The target is the Na+-translocating membrane potential-generating system MpsC domain-containing protein from Bacillota.

Target sequence: MKQRHPQARQKMSRIIDEIGAALFACGATEVSLRLKKEPEGLRLLVQSDYTAEHRPKLERLSKLLQPEIRDPALAETFWELAGADLAHDTSELALVGQILDGAHVAIEDAGVSMDLFVAR

Starting minibinder sequence: PSEEERRRIIRERLRPAIDEMVSEFFGGPGSRLRLPPEPGQPIRLTARFNPLTPEEAAEEGAEPTLDLLINIVAN

Computed backbone of the complex, before any changes:
Amino acid sequence: MKQRHPQARQKMSRIIDEIGAALFACGATEVSLRLKKEPEGLRLLVQSDYTAEHRPKLERLSKLLQPEIRDPALAETFWELAGADLAHDTSELALVGQILDGAHVAIEDAGVSMDLFVAR
Amino acid sequence: PSEEERRRIIRERLRPAIDEMVSEFFGGPGSRLRLPPEPGQPIRLTARFNPLTPEEAAEEGAEPTLDLLINIVAN
């Protein structure tokens, strides 16, 4: 018997889609993701290339994934509306940052790594 | 293909497949989630469920994982 929160699965699927699309917009050709179950939630480990031309865009992505203030009520409201178009491209990444419960991003010359967490 | 078209393909083609793979990871008994590359598709998605070996299952903190590889061919 599985124990789970359907929102966490759907949130992680959406996060993977948005992160992948954003990394490809930064020039990635290969995006590697590892999804792990943890007692407290789901962890997504991301590794990807990018082109130097797009590093400023990648740095903006990193800031959106790590907001200074998270508003759980707003994030849950938007997520419950599923498919509501409250956002432009940048706002969809901002939503990802709001539904994440943890995010660490390391941008290096050779690539980018992310450690993303969604609580149960 | 333009950047907008690449983003559309990723969202339209990959989102349902990612949903299914993640759902199988949570609820499925095993790895039946290998998505083969489609002919002529500029984007490939490969998924692998990594169950614990018996030796890993005896170790504290070992966890199964789902590996996803998204690769754009030529661009």

All structures and binding outcomes here are computational predictions, and none comes from an assay.

## Round 1: L66D + L69P

Were the binder to take on L66D + L69P, the predicted result would be a large loss of binding. In the starting design, loop residue Leu66 pairs its backbone with target Leu35, while strand residue Leu69 rests against target Glu30 and Ser32. The variant cannot be placed reliably. Proline lacks a backbone NH and fits poorly within strands, so it plausibly distorts this edge of the binder.

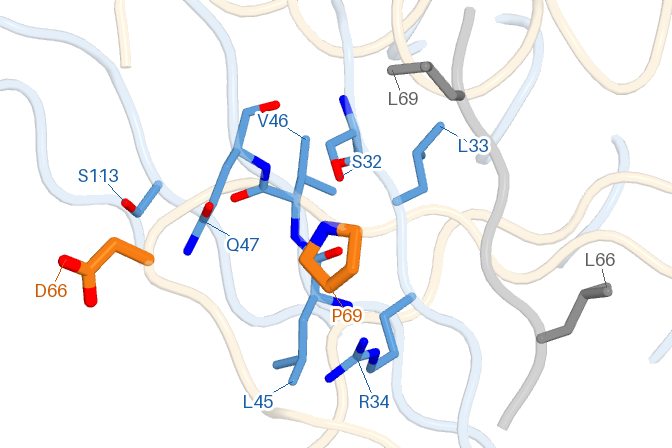
L66D + L69P overlaid on the earlier pose near target Ser32, Leu33 and Arg34, with old side chains gray, new ones orange and target residues blue. These views use one predicted model apiece and draw its polar contacts as dashes; a bond that most other predictions lack is treated as absent in the text.

## Round 2: L66D + D67E + L69P

Carrying L66D + D67E + L69P, the binder is predicted to be severely impaired relative to the starting design. Asp67 forms a salt bridge with target Arg34, which glutamate could in principle keep, but again no dependable complex emerges. The strand proline remains the likeliest cause.

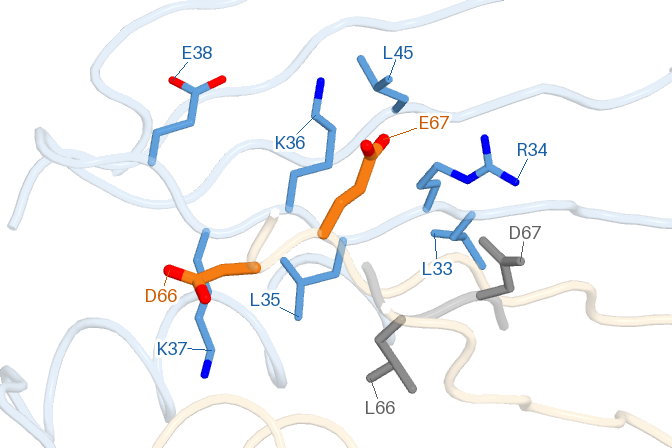
L66D and D67E overlaid on the earlier pose near target Arg34, Leu35 and Lys36.

## Round 3: R15K + P64Q

Binding-wise, the R15K + P64Q variant is predicted to be impaired. Arg15, on the first helix, forms salt bridges with target Asp17 and Glu18, while loop residue Pro64 only grazes the target. Lysine offers less hydrogen bonding than arginine and glutamine may loosen the loop, but the variant's placement is too uncertain to tell which matters.

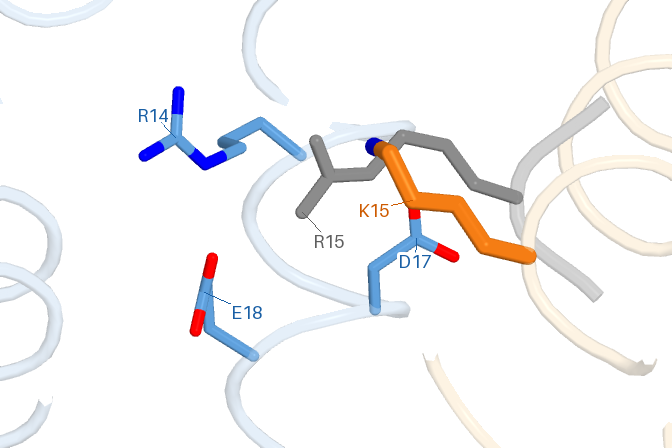
R15K beside target Arg14, Asp17 and Glu18.

## Round 4: R7N + L66D + D67E

Model output for R7N + L66D + D67E: greatly improved binding to the target. Arg7 hardly engages the target, whereas Asn7 lies against target Phe24 and hydrogen-bonds to its backbone. Glu67 keeps the salt bridge to target Arg34 and also contacts Lys36.

The binder shifts, too. Asp66 pairs its backbone with target Lys37 instead of Leu35, and the strand pairing slides along by two residues. On the helix, Arg11 gains a salt bridge to target Asp17, and Glu3 trades target Lys57 for His54. The substitutions share the credit, and all are kept in the new best design so far.

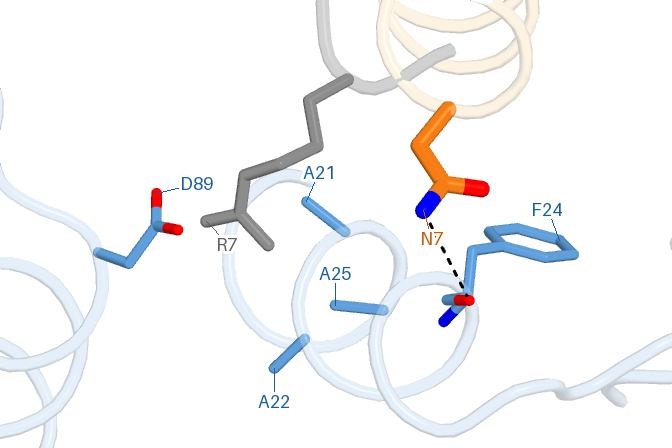
R7N beside target Ala21, Phe24 and Ala25.

## Round 5: E3Y + I70T + I72H

With E3Y + I70T + I72H, the predicted result is a large loss of binding against the best design so far. Glu3 hydrogen-bonds to target His54. On the strand, Ile70 nestles against target Ile16 and Leu33, and Ile72 against Phe24. The variant finds no reliable fit, probably because more polar side chains suit that hydrophobic surface poorly.

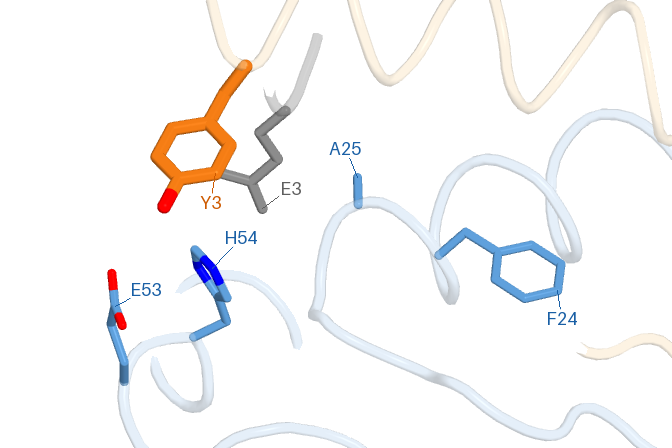
E3Y near target Phe24, Ala25 and His54.

## Round 6: P29R + A62R

Carrying P29R + A62R, the binder is predicted to bind much better than the best design so far. Both positions lie in loops and start without a steady target contact. Arg29 still has none, but the long Arg62 side chain donates a hydrogen bond to the backbone of target Lys37. Binder Phe26 also gains contact with target Ala8 and Met12. Arg62 is the more visible contributor, though Arg29 could act indirectly. Both carry forward.

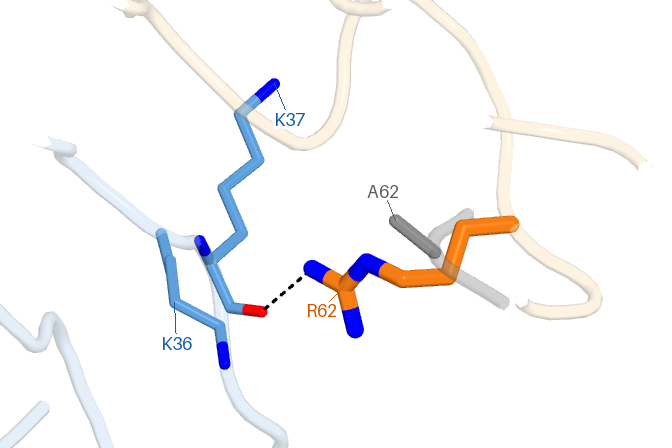
A62R beside target Lys36 and Lys37.

## Round 7: F25L + F26L

Binding-wise, the F25L + F26L variant is predicted to be far worse. On the first helix, Phe25 sits against target Leu35 and Lys37, and Phe26 against target Ala8, Arg9, Met12 and Leu42. With leucines, the model cannot settle on a complex. Hydrophobicity alone seems insufficient, and at least one position may need a broad, flat ring.

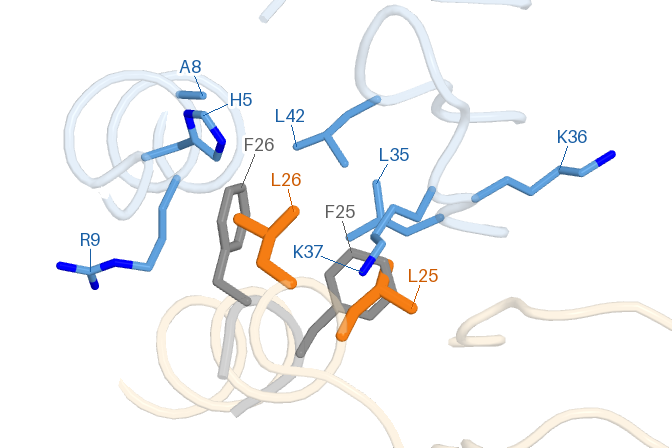
F25L + F26L near target Ala8, Arg9, Leu35, Lys37 and Leu42.

## Round 8: E60P + R62A

Model output for E60P + R62A: impaired binding to the target. Glu60, on the second helix, loses its salt bridge to target Arg34, and Ala62 cannot make the hydrogen bond to the target Lys37 backbone. Binder Phe26 also slips off target Met12. Either polar contact could account for the drop, as could proline disturbing the helix.

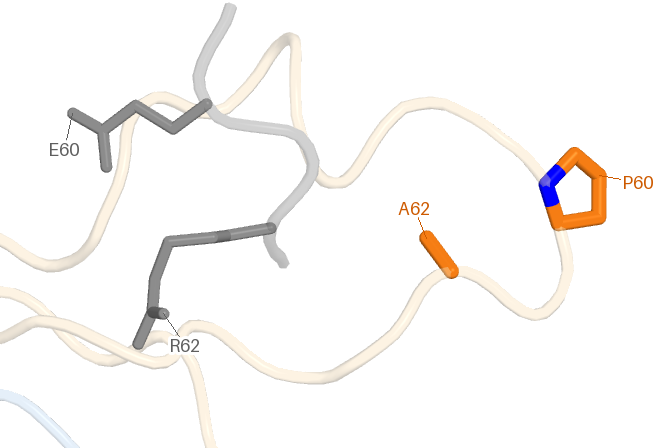
E60P + R62A, with the old binder overlaid on the new pose and no target residue close enough to draw.

## Round 9: R62E + E67V

Were the binder to take on R62E + E67V, predicted binding would hardly change. Glu62 gives up the hydrogen bond to target Lys37 but forms a salt bridge with Lys36. Val67 loses the salt bridge to target Arg34 while still lying against Arg34 and Lys36. Gains and losses may cancel on this basic patch. The round 6 design stays.

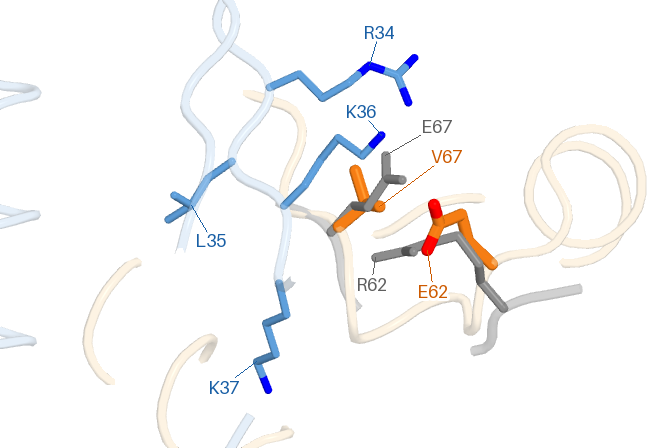
R62E + E67V beside target Arg34, Lys36 and Lys37.

## Round 10: R6K + A74S

Carrying R6K + A74S, the binder is predicted to be much weaker than the best design so far. Arg6 only brushes the target and Lys6 makes no steady contact. At the strand's end, Ser74 keeps the backbone pairing with target Thr29 and adds contact with Phe24. Those local changes explain little. However, binder Asn7 no longer lies against target Phe24, and Arg11 loses its salt bridge to target Asp17, suggesting a less well seated helix.

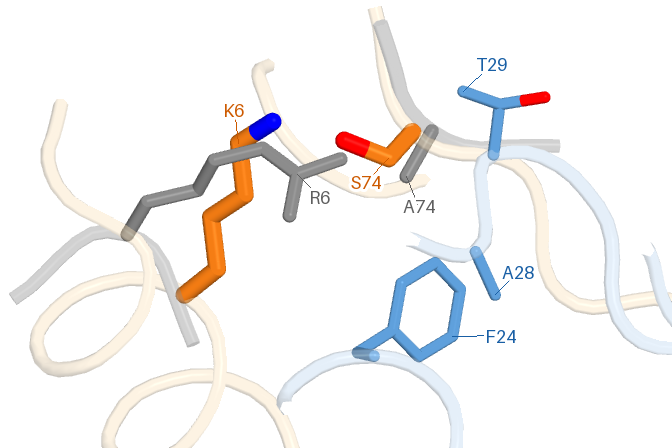
R6K + A74S near target Phe24, Ala28 and Thr29.

## Round 11: R6F + F25Y

Binding-wise, the R6F + F25Y variant is predicted to be strongly impaired. Phe6 gains contact with target Phe24. Tyr25 stays against target Leu35 and Lys37, but hydrogen-bonds to the Leu35 backbone in place of Lys37. Meanwhile, binder Glu3, Asn7 and Arg11 lose contacts with target His54, Phe24 and Asp17, respectively. The new contacts apparently come at the expense of the helix's existing fit.

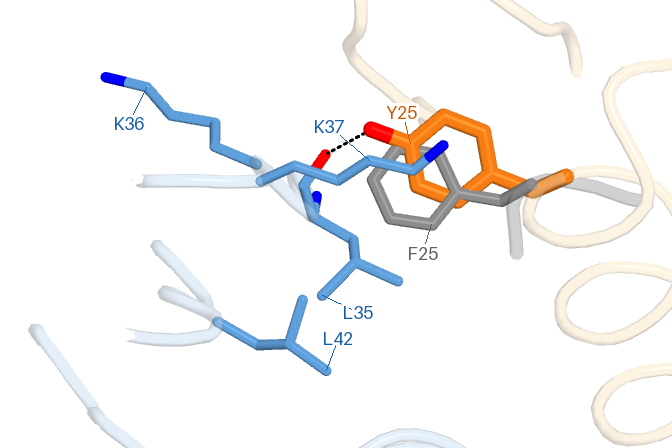
F25Y beside target Leu35, Lys37 and Leu42.

## Round 12: R6K + D19N + I70K

Model output for R6K + D19N + I70K: severely impaired binding to the target. Arg6 and Asp19 sit at the fringe of the interface, whereas Ile70 is central, against target Ile16 and Leu33. No trustworthy complex results. Burying a lysine there should be costly, although R6K also appears in round 10 and may contribute.

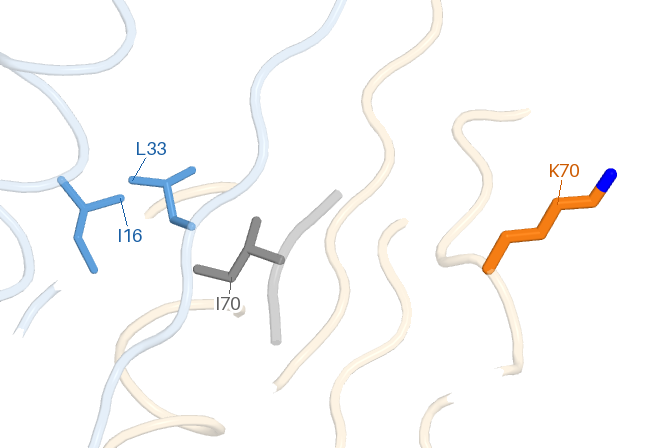
I70K overlaid on the earlier pose beside target Ile16 and Leu33.

## Round 13: D66Y + I72R

With D66Y + I72R, the predicted result is a loss of binding. Tyr66 pairs with target Leu35 instead of Lys37. Arg72 pairs with target Thr29 instead of Val31 and lacks the isoleucine's contact with Phe24. The strand has slid back to its starting alignment, which suggests that Asp66, Ile72 or both help hold the shifted one.

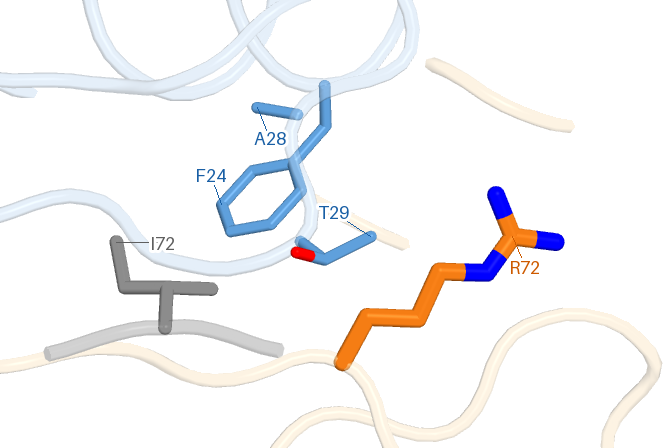
I72R near target Phe24, Ala28 and Thr29, with the old binder overlaid on the new pose.

## Round 14: I10M + R62Y

Carrying I10M + R62Y, the binder is expected to bind far less well than the best design so far. Met10 touches target Phe24 just as Ile10 does, but Tyr62 loses the hydrogen bond to target Lys37 without replacing it. Binder Asn7 also loses its packing with target Phe24, and Arg11 with target Asp17 and Ala21. The longer methionine may be nudging the helix, but the two effects cannot be separated.

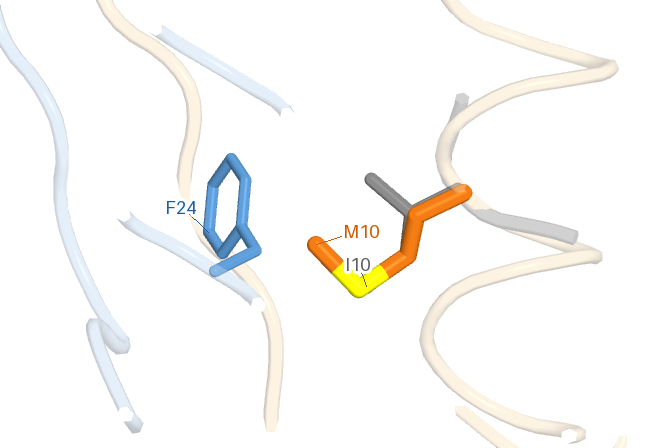
I10M beside target Phe24.

## Round 15: E3S + I10V + E67Q

Binding-wise, the E3S + I10V + E67Q variant is predicted to be essentially unchanged. Ser3 drops the hydrogen bond to target His54, Val10 still reaches target Phe24, and Gln67 replaces the salt bridge to target Arg34 with a hydrogen bond. Binder Arg6 gains a hydrogen bond to the target Phe24 backbone. Neither acidic side chain seems essential, and the round 6 design stays.

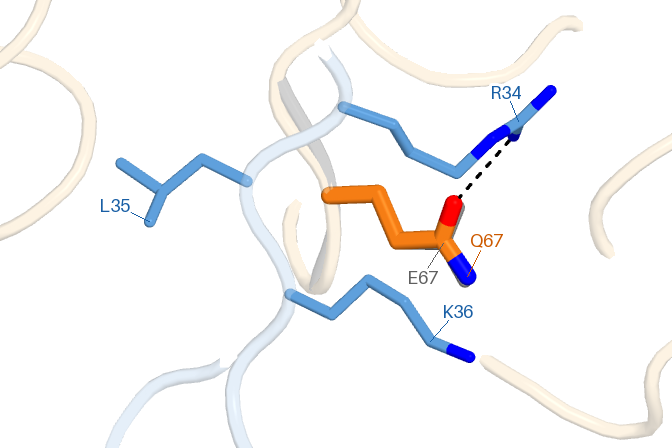
E67Q beside target Arg34, Leu35 and Lys36.

## Round 16: E3D + F26H

Model output for E3D + F26H: about the same binding to the target. Asp3 loses the bond to target His54, and His26 retains only target Arg9 from the phenylalanine's contacts. New contacts may compensate, with binder Val22 meeting target Leu35 and binder Arg6 bonding to the target Phe24 backbone. Since position 26 tolerates a smaller, polar ring here, Phe25 may be the more sensitive of the pair. Neither substitution is kept.

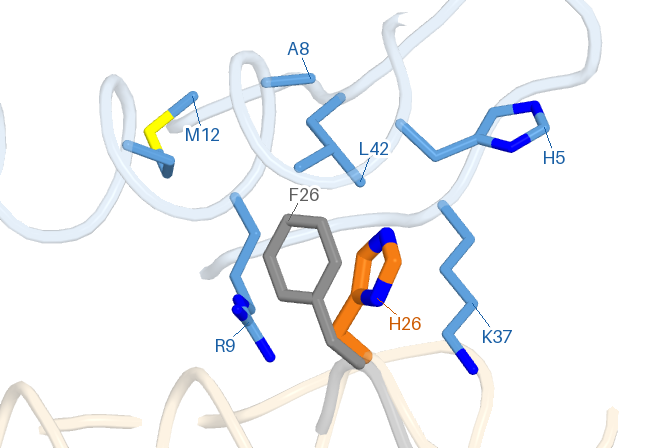
F26H near target Ala8, Arg9, Met12 and Leu42.

## Round 17: F25Y + N71M

Were the binder to take on F25Y + N71M, the predicted result would be a large loss of binding. Tyr25 still lies against target Leu35 and Lys37 but lacks the hydrogen bond to Lys37. On the strand, Met71 touches target Ser32 without the asparagine's hydrogen bond. Binder Phe26 leaves target Ala8 and Met12, and Arg62 releases target Lys37. Together with round 11, this suggests that the extra hydroxyl fits poorly.

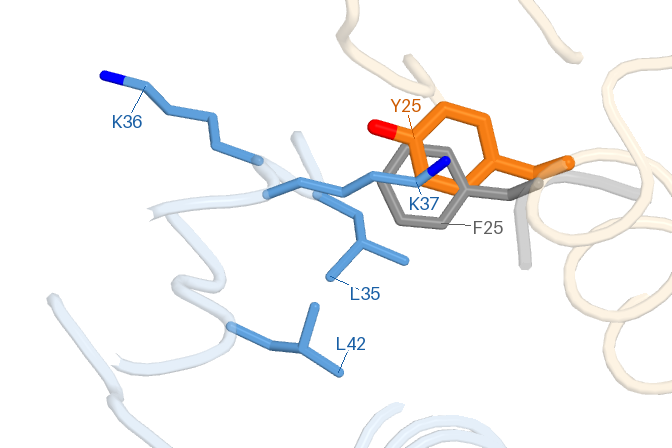
F25Y beside target Leu35, Lys36 and Lys37.

## Round 18: R6K + E60K

Carrying R6K + E60K, the binder is predicted to be heavily impaired relative to the best design so far. Lys6 only skims target Ala28. Lys60 loses the salt bridge to target Arg34, and its positive charge is probably unwelcome there. As in round 10, binder Asn7 and Arg11 lose their packing with target Phe24 and Asp17, so replacing Arg6 may unsettle the helix indirectly.

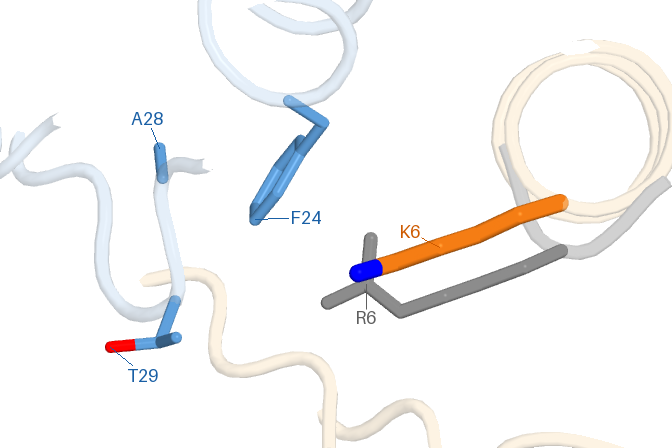
R6K near target Phe24, Ala28 and Thr29.

## What the target wants

The best design overall comes from round 6. It carries R7N + P29R + A62R + L66D + D67E and is predicted to bind far better than the start.

Final sequence: PSEEERNRIIRERLRPAIDEMVSEFFGGRGSRLRLPPEPGQPIRLTARFNPLTPEEAAEEGREPTDELLINIVAN

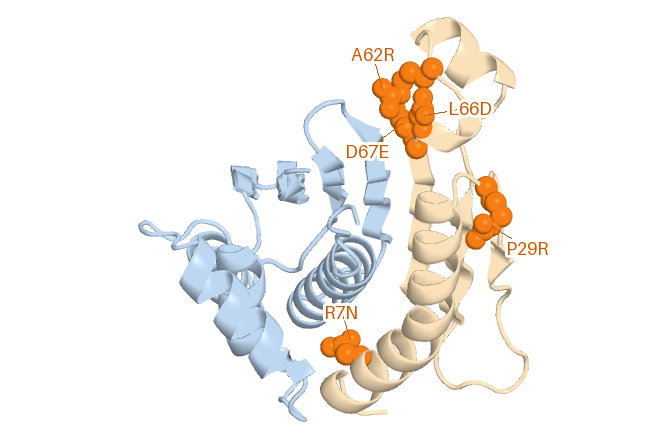
The final complex, with the target pale blue, the binder pale orange and side chains that differ from the start as orange spheres.

The predictions favor a binder strand paired along the target from Thr29 to Lys37, in the alignment seen with Asp66. It should present hydrophobic side chains, with binder Leu68 against target Leu35, Ile70 against Ile16 and Leu33, and Ile72 against Phe24.

On the first helix, they favor Asn7 and a branched hydrophobic residue at position 10 beside target Phe24, with Arg11 and Arg15 facing the acidic patch around target Asp17. Position 25 appears to need phenylalanine, while position 26 accepts histidine too.

Near the target's basic Arg34, Lys36 and Lys37, they favor an acidic residue at binder position 60 and a side chain at 62 that makes a polar contact, such as arginine or glutamate. Positions 3 and 67 are more forgiving.

Most substitutions are seen only in combination, so the cautions are inferences. The predictions argue against proline within the strand, polar or charged residues at 70 and 72, lysine at 60, leucine or tyrosine at 25, and replacing Arg6, even though it makes little direct contact.